Student: The target is spermidine N(1)-acetyltransferase from Piscirickettsia: MDIYIRGYESNDAEDLHRIFSQKSVYSNTFQLPTPSLDKIIAKYQQRLEHNNQYSFVAVDKQLDQVIGESTISIPDTLRRSHSASFGIIVDENYRGQGIGSLLTCHVIDFCFNWLGKIRIELEVYSQNQAAIALYEKHGFKIEGHCKNYALYQGKYTDGYLMAKLKED

The starting design is an 86-residue minibinder: SPRFPFTPAEEVLAGQLADAAQAYLRRAPDSKVAERVRTLLERLQSGEVKPRDAALMFIIIFRKHGDMSDPDDREALERFEAIARQ

The predicted pose of the binder on its target:
Amino acid sequence: MDIYIRGYESNDAEDLHRIFSQKSVYSNTFQLPTPSLDKIIAKYQQRLEHNNQYSFVAVDKQLDQVIGESTISIPDTLRRSHSASFGIIVDENYRGQGIGSLLTCHVIDFCFNWLGKIRIELEVYSQNQAAIALYEKHGFKIEGHCKNYALYQGKYTDGYLMAKLKED
Amino acid sequence: SPRFPFTPAEEVLAGQLADAAQAYLRRAPDSKVAERVRTLLERLQSGEVKPRDAALMFIIIFRKHGDMSDPDDREALERFEAIARQ
């Protein structure tokens, strides 16, 4: 499969609305079920307009469709400006094809080598073992266990704070 | 490899999508979008893509790359939109 990464563009919102509508995707993020296309458009337009947010997409070249996304966020607080946080979503039809790894590698390179950050953070639900394994493979380590972190199908799930520190 | 075994309802949806895609390809085998339609049809039939996702992905192919002055492309888009609304 021929996949490449590029910057988010406004006509990608329909693809992202499709991906966020997938149960495994909204269940493992903060996205609520049955997402509004208009709200997805507004969310990504706001990200384009903010200096401290960088959105990237993974594209299936054969279909010319977005199949994954990551957004890097930089804190506004000066004393935390050495750090970045990010999230990843991948179309559930494309899982197990290395897309999460490709996006994670892009985030690490962008943050360390082009933004000059020394700390990259993420939050992940404790039941999302596939994501935890992905991040551990890329050198992220669990730094915190957040009990009752988020509402999940009427019950609260725990989350982990994970981070990677730039070495050298 | 097939990741998602289809329910009976999903099999009906997959059949409708396959029929619509095949009908389009018979009418417009060399259109701008024909190869994308062929590729997605193959992934649907192999079970690599869930039918509900395939419905939306067919729509996106025509909205991004279709020629709406071509009646075959307009008819295909309308058909995929109708299937997706079910």

How does it sit?

Tutor: All structures and binding outcomes here are computed, not measured. The binder's second helix lays Arg36, Thr39 and Leu40 against target Leu63, while its Arg43 reaches target Asp60. Its third helix, from Asp53 to His65, runs across target Glu14, Asp15, Arg18, Asp64 and Gln65. Between the helices, binder Lys50 meets a target loop at Glu92 and Asn93.

Student: For the first trial, does F4S leave binding intact?

Tutor: Yes, predicted binding is essentially untouched. Neither Phe4 nor Ser4, in a binder loop, makes steady contact with the target. The starting design remains the incumbent, our best so far.

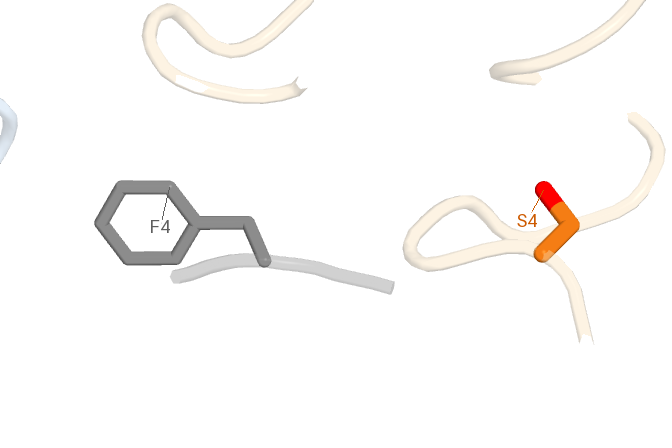
F4S, with the old binder laid onto the new pose, old side chain gray and new orange; target residues, blue in these close-ups, are too distant to appear. Throughout, dashed lines are the polar contacts of just the one model drawn; a bond that most other predictions lack is treated as absent in the text.

Student: Can I60V be regarded as beneficial for engaging the target?

Tutor: No, it is predicted to be highly detrimental. Ile60, on the binder's third helix, rests against target Glu14, Asp15 and Gln65. Valine yields no reliable pose, so its contacts are unknown, but it may be too short to span that surface. Ile60 stays.

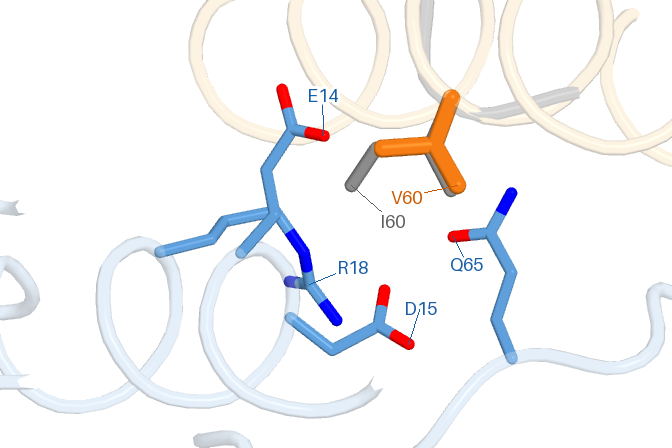
I60V laid onto the earlier pose, with target Glu14, Asp15, Arg18 and Gln65.

Student: Say we engineered K64Y into the binder. Gain, loss, or no real change?

Tutor: A large predicted loss. Binder Lys64, on the third helix, forms a salt bridge with target Asp15 and a hydrogen bond to the backbone of target Asp64. With tyrosine the binder cannot be placed confidently. A neutral ring probably suits this acidic patch poorly, and we keep lysine.

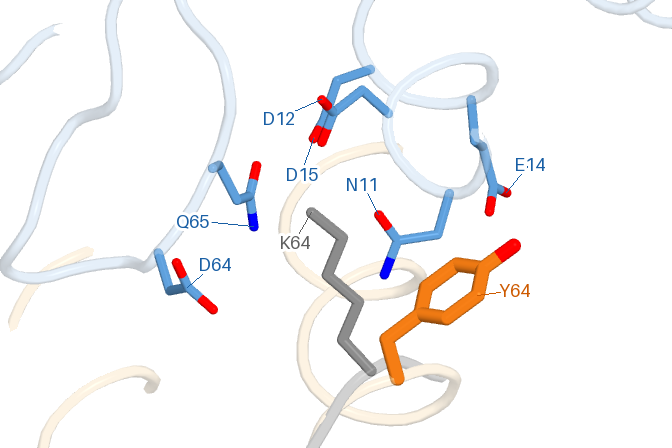
K64Y laid onto the earlier pose, near target Asp12, Asp15 and Asp64.

Student: Explain what K50S does to binding.

Tutor: It leaves predicted binding about the same. Serine gives up the binder loop's salt bridge to target Glu92 but retains the backbone hydrogen bond to target Asn93. That suggests the charge pair contributes little. The incumbent stands.

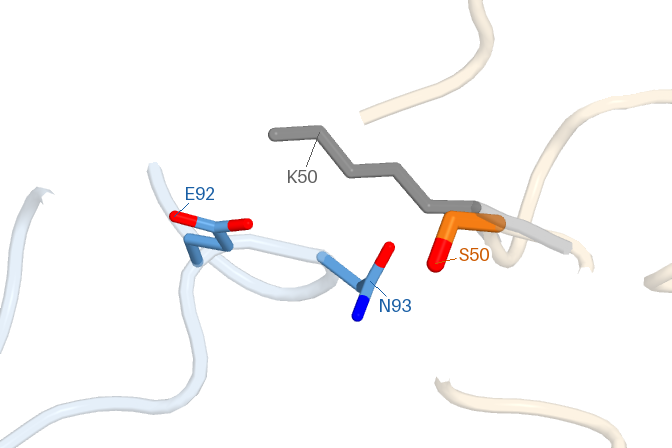
K50S beside target Glu92 and Asn93.

Student: Before I put R43K on the order sheet, does it hurt binding?

Tutor: Yes, predicted binding suffers badly. Besides its salt bridge with target Asp60, binder Arg43 hydrogen-bonds to target Gln62 and Tyr94 and leans on target Met1. Lysine keeps the charge, yet no trustworthy pose emerges. Arginine's broad guanidinium group can probably serve several partners in a way one amine cannot, so it stays.

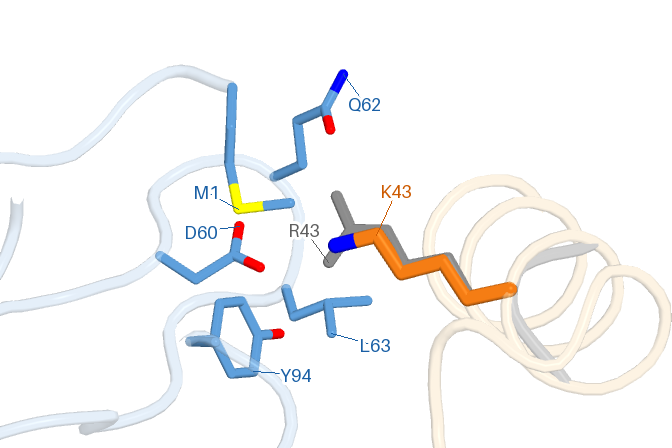
R43K laid onto the earlier pose, among target Met1, Asp60, Gln62, Leu63 and Tyr94.

Student: Is binding preserved, improved, or reduced following L56I/I61W?

Tutor: Sharply reduced, in the prediction. On the binder's third helix, Leu56 lies against target Arg18, and Ile61 only grazes target Gln65. The variant's placement is uncertain. Bulky tryptophan may crowd the interface, but this trial cannot separate the two mutations, and neither is kept.

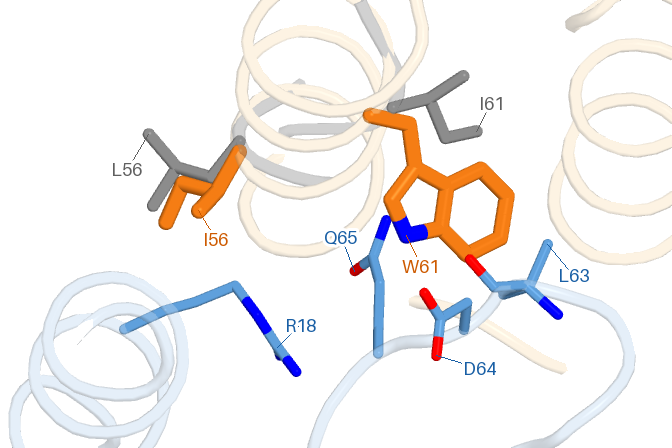
L56I/I61W laid onto the earlier pose, with target Arg18, Leu63, Asp64 and Gln65.

Student: Does T39I leave binding intact?

Tutor: Yes, and it is predicted to improve it. Thr39, on the binder's second helix, touches target Leu63; isoleucine touches both Leu63 and Gln62. Replacing a hydroxyl with more hydrocarbon plausibly covers that leucine better. This becomes the incumbent.

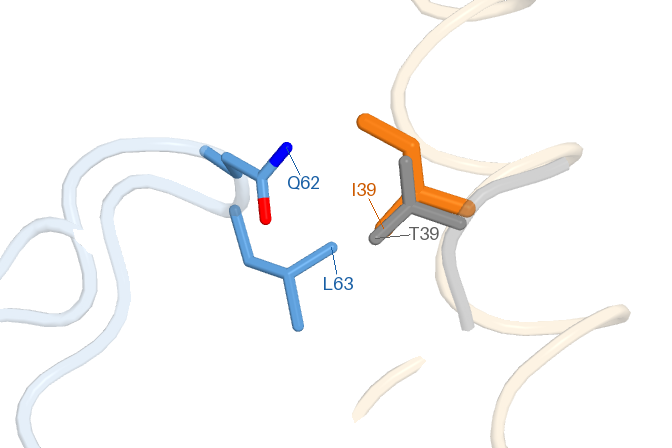
T39I against target Gln62 and Leu63.

Student: Can K64Q be regarded as beneficial?

Tutor: No, the prediction is far worse, without a dependable pose. Glutamine can donate hydrogen bonds but cannot replace binder Lys64's salt bridge to target Asp15. Taken with tyrosine, this suggests the position needs a positive charge. Lys64 remains.

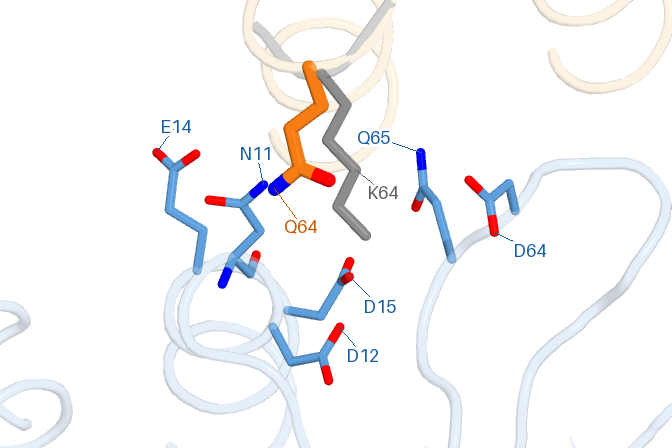
K64Q laid onto the earlier pose, near target Asp12, Asp15 and Asp64.

Student: Suppose we build in K50T/I61V. Gain, loss, or no real change?

Tutor: A predicted loss, and the binder shifts. Its Thr50 holds neither Glu92 nor Asn93 of the target, while its Val61 now meets target Leu63. Other contacts appear, including a hydrogen bond from binder Arg36 to that leucine's backbone. However, binder Arg43 loses its bond to target Tyr94, and binder Asp53 loses its salt bridge to target Arg18 and its hydrogen bond to target Gln22. Those losses may outweigh the gains, though either mutation could be responsible. Both are dropped.

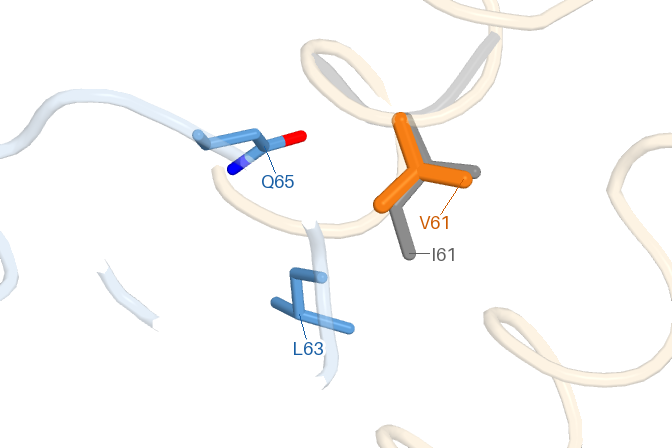
I61V, with the old binder laid onto the new pose, near target Leu63 and Gln65.

Student: What does K50R/D53E do to binding?

Tutor: It is predicted to impair it severely, although both charges are conserved. Binder Arg50 keeps the backbone bond to target Asn93 but lacks the Glu92 salt bridge. Binder Glu53 still engages target Arg18 and Gln22, but loses the hydrogen bond to Asn93 and lies near acidic Asp91 as well as Glu92. Binder Lys64 gains contacts with target Asn11 and Asp12. The longer acid may fit poorly, but these contacts don't fully explain so large a drop, and neither mutation is isolated. The incumbent holds.

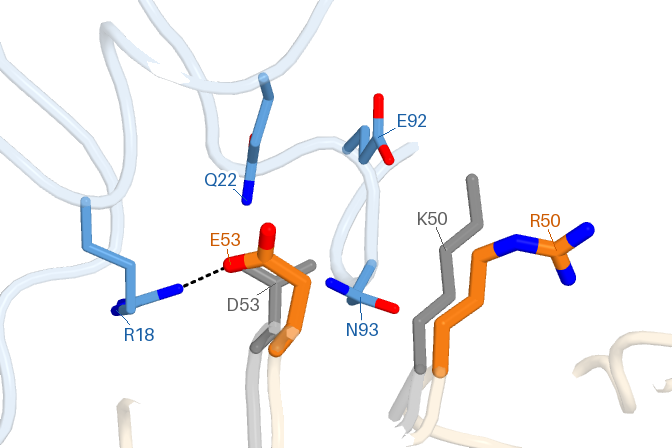
K50R/D53E with target Arg18, Gln22, Glu92 and Asn93.

Student: Before I order H65Y, does it hurt binding?

Tutor: Yes, predicted binding suffers. Like His65, tyrosine on the binder's third helix packs against and hydrogen-bonds to target Asp64, and it adds a bond to that residue's backbone. Binder Lys64 loses its own bond to that backbone while gaining a salt bridge to target Asp12. Binder Arg36 gains a bond to the backbone of target Leu63, and binder Arg43 leaves target Met1. The larger ring may disturb its neighbours more than it helps. His65 stays.

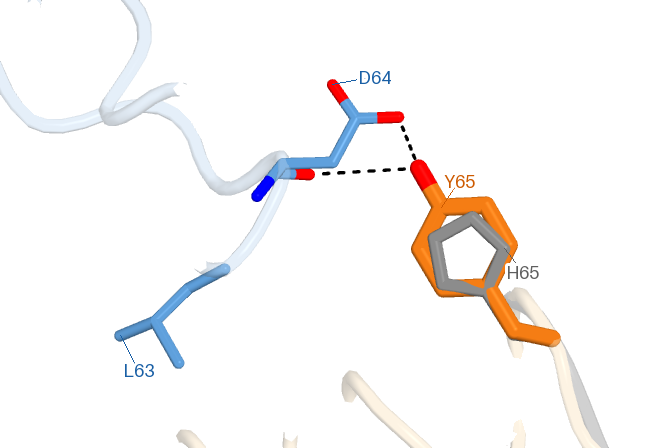
H65Y beside target Leu63 and Asp64.

Student: Following P5S, is binding preserved, improved, or reduced?

Tutor: Improved, according to the prediction. Neither proline nor serine at this binder loop position contacts the target steadily. The only change elsewhere brings binder Asp53 near the like-charged target Asp91, so the contacts don't explain the gain. Ser5 joins Ile39 in the incumbent.

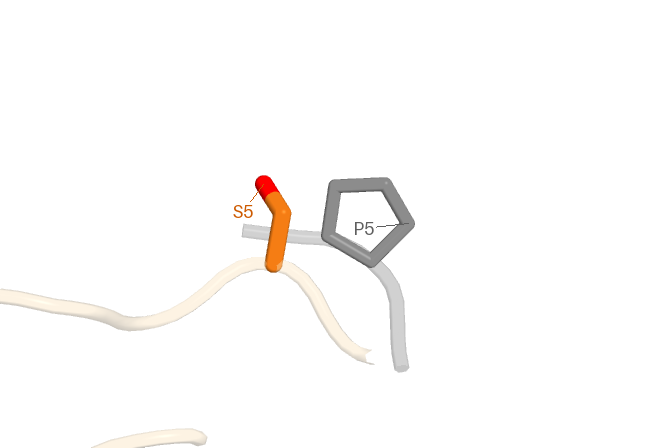
P5S, with no target residue close enough to be drawn.

Student: Does binding stay intact with L56T?

Tutor: Yes, and predicted binding improves. Binder Thr56 lies against target Arg18, as leucine did. A smaller, more polar side chain may be a better neighbour for that charged residue, although no new bond appears. The incumbent takes Thr56.

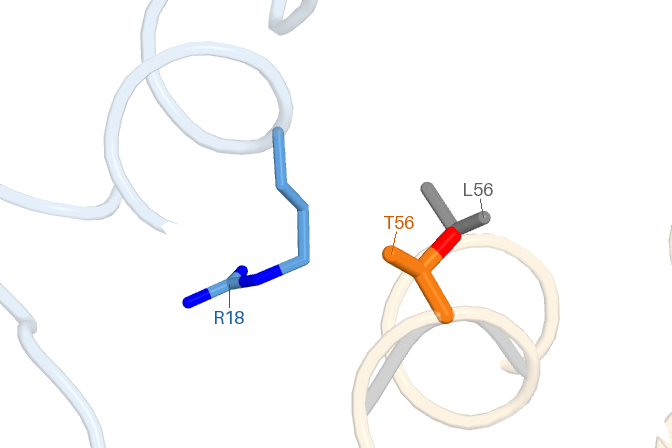
L56T against target Arg18.

Student: Would you regard E48D as beneficial?

Tutor: No, it is predicted to be inconsequential. Either acid in this binder loop only brushes target Asn93, so shortening it probably has little to disturb. We keep Glu48.

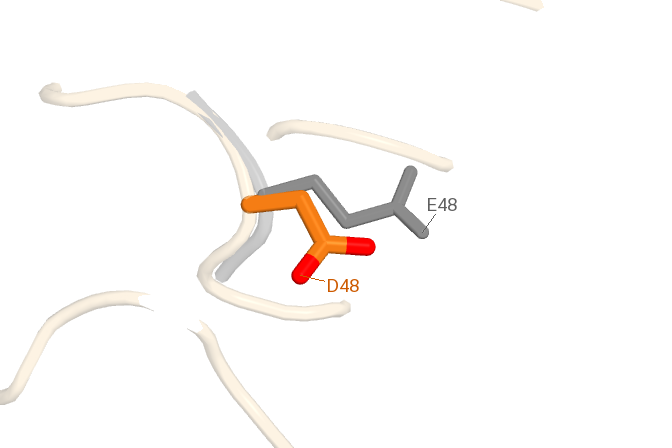
E48D, with no target residue near enough to appear.

Student: Say we introduce T56D/I60R. Gain, loss, or no real change?

Tutor: A predicted gain. Binder Arg60 preserves isoleucine's packing against target Glu14, Asp15 and Gln65, adds salt bridges to both acids, and hydrogen-bonds to the backbone of target Asn11. Binder Lys64 switches its salt bridge from target Asp15 to target Asp64. Binder Asp56 still rests on target Arg18, without a salt bridge. Arginine's reach and charge offer an appealing explanation, but the credit belongs to the pair, and both are kept.

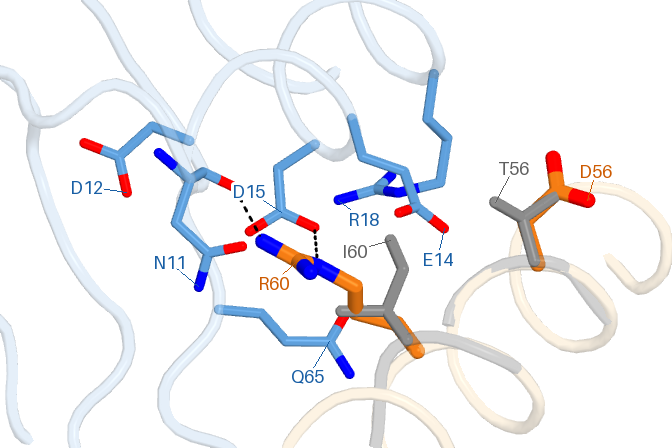
T56D/I60R with target Asn11, Asp12, Glu14, Asp15, Arg18 and Gln65.

Student: Which design is best overall?

Tutor: The one carrying P5S/T39I/L56D/I60R, which has a confidently modelled interface and far better predicted binding than the start: SPRFSFTPAEEVLAGQLADAAQAYLRRAPDSKVAERVRILLERLQSGEVKPRDAADMFIRIFRKHGDMSDPDDREALERFEAIARQ

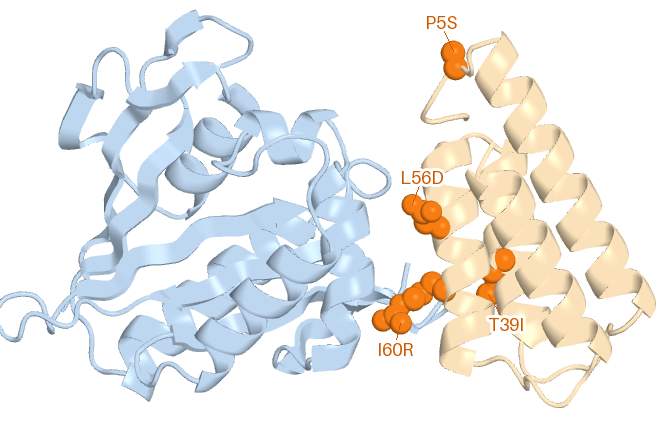
The whole final complex, target pale blue and binder pale orange, with side chains that differ from the start as orange spheres.

Student: So what does this target want from a binder?

Tutor: The predictions favor long, positive side chains facing its acids: binder Arg60 and Arg63 toward target Glu14, Arg60 also toward Asp15, and binder Lys64 toward target Asp64, with His65 alongside. They favor arginine specifically at binder position 43, linking target Asp60, Gln62 and Tyr94, and hydrophobic cover for target Leu63 from binder Ile39 and Leu40.

Around target Arg18, the best model has a small polar residue at binder position 56, packing from binder Met57, and a salt bridge from binder Asp53, which also bonds to target Gln22 and Asn93. At binder position 50, the backbone bond seems to matter more than the charge.

The predictions argue against shortening binder position 60, neutralizing 64, or putting lysine at 43 or tyrosine at 65. The paired mutations involving 50, 53 and 61 also call for caution. Against this target, even a swap that conserves charge can cost a great deal of predicted binding.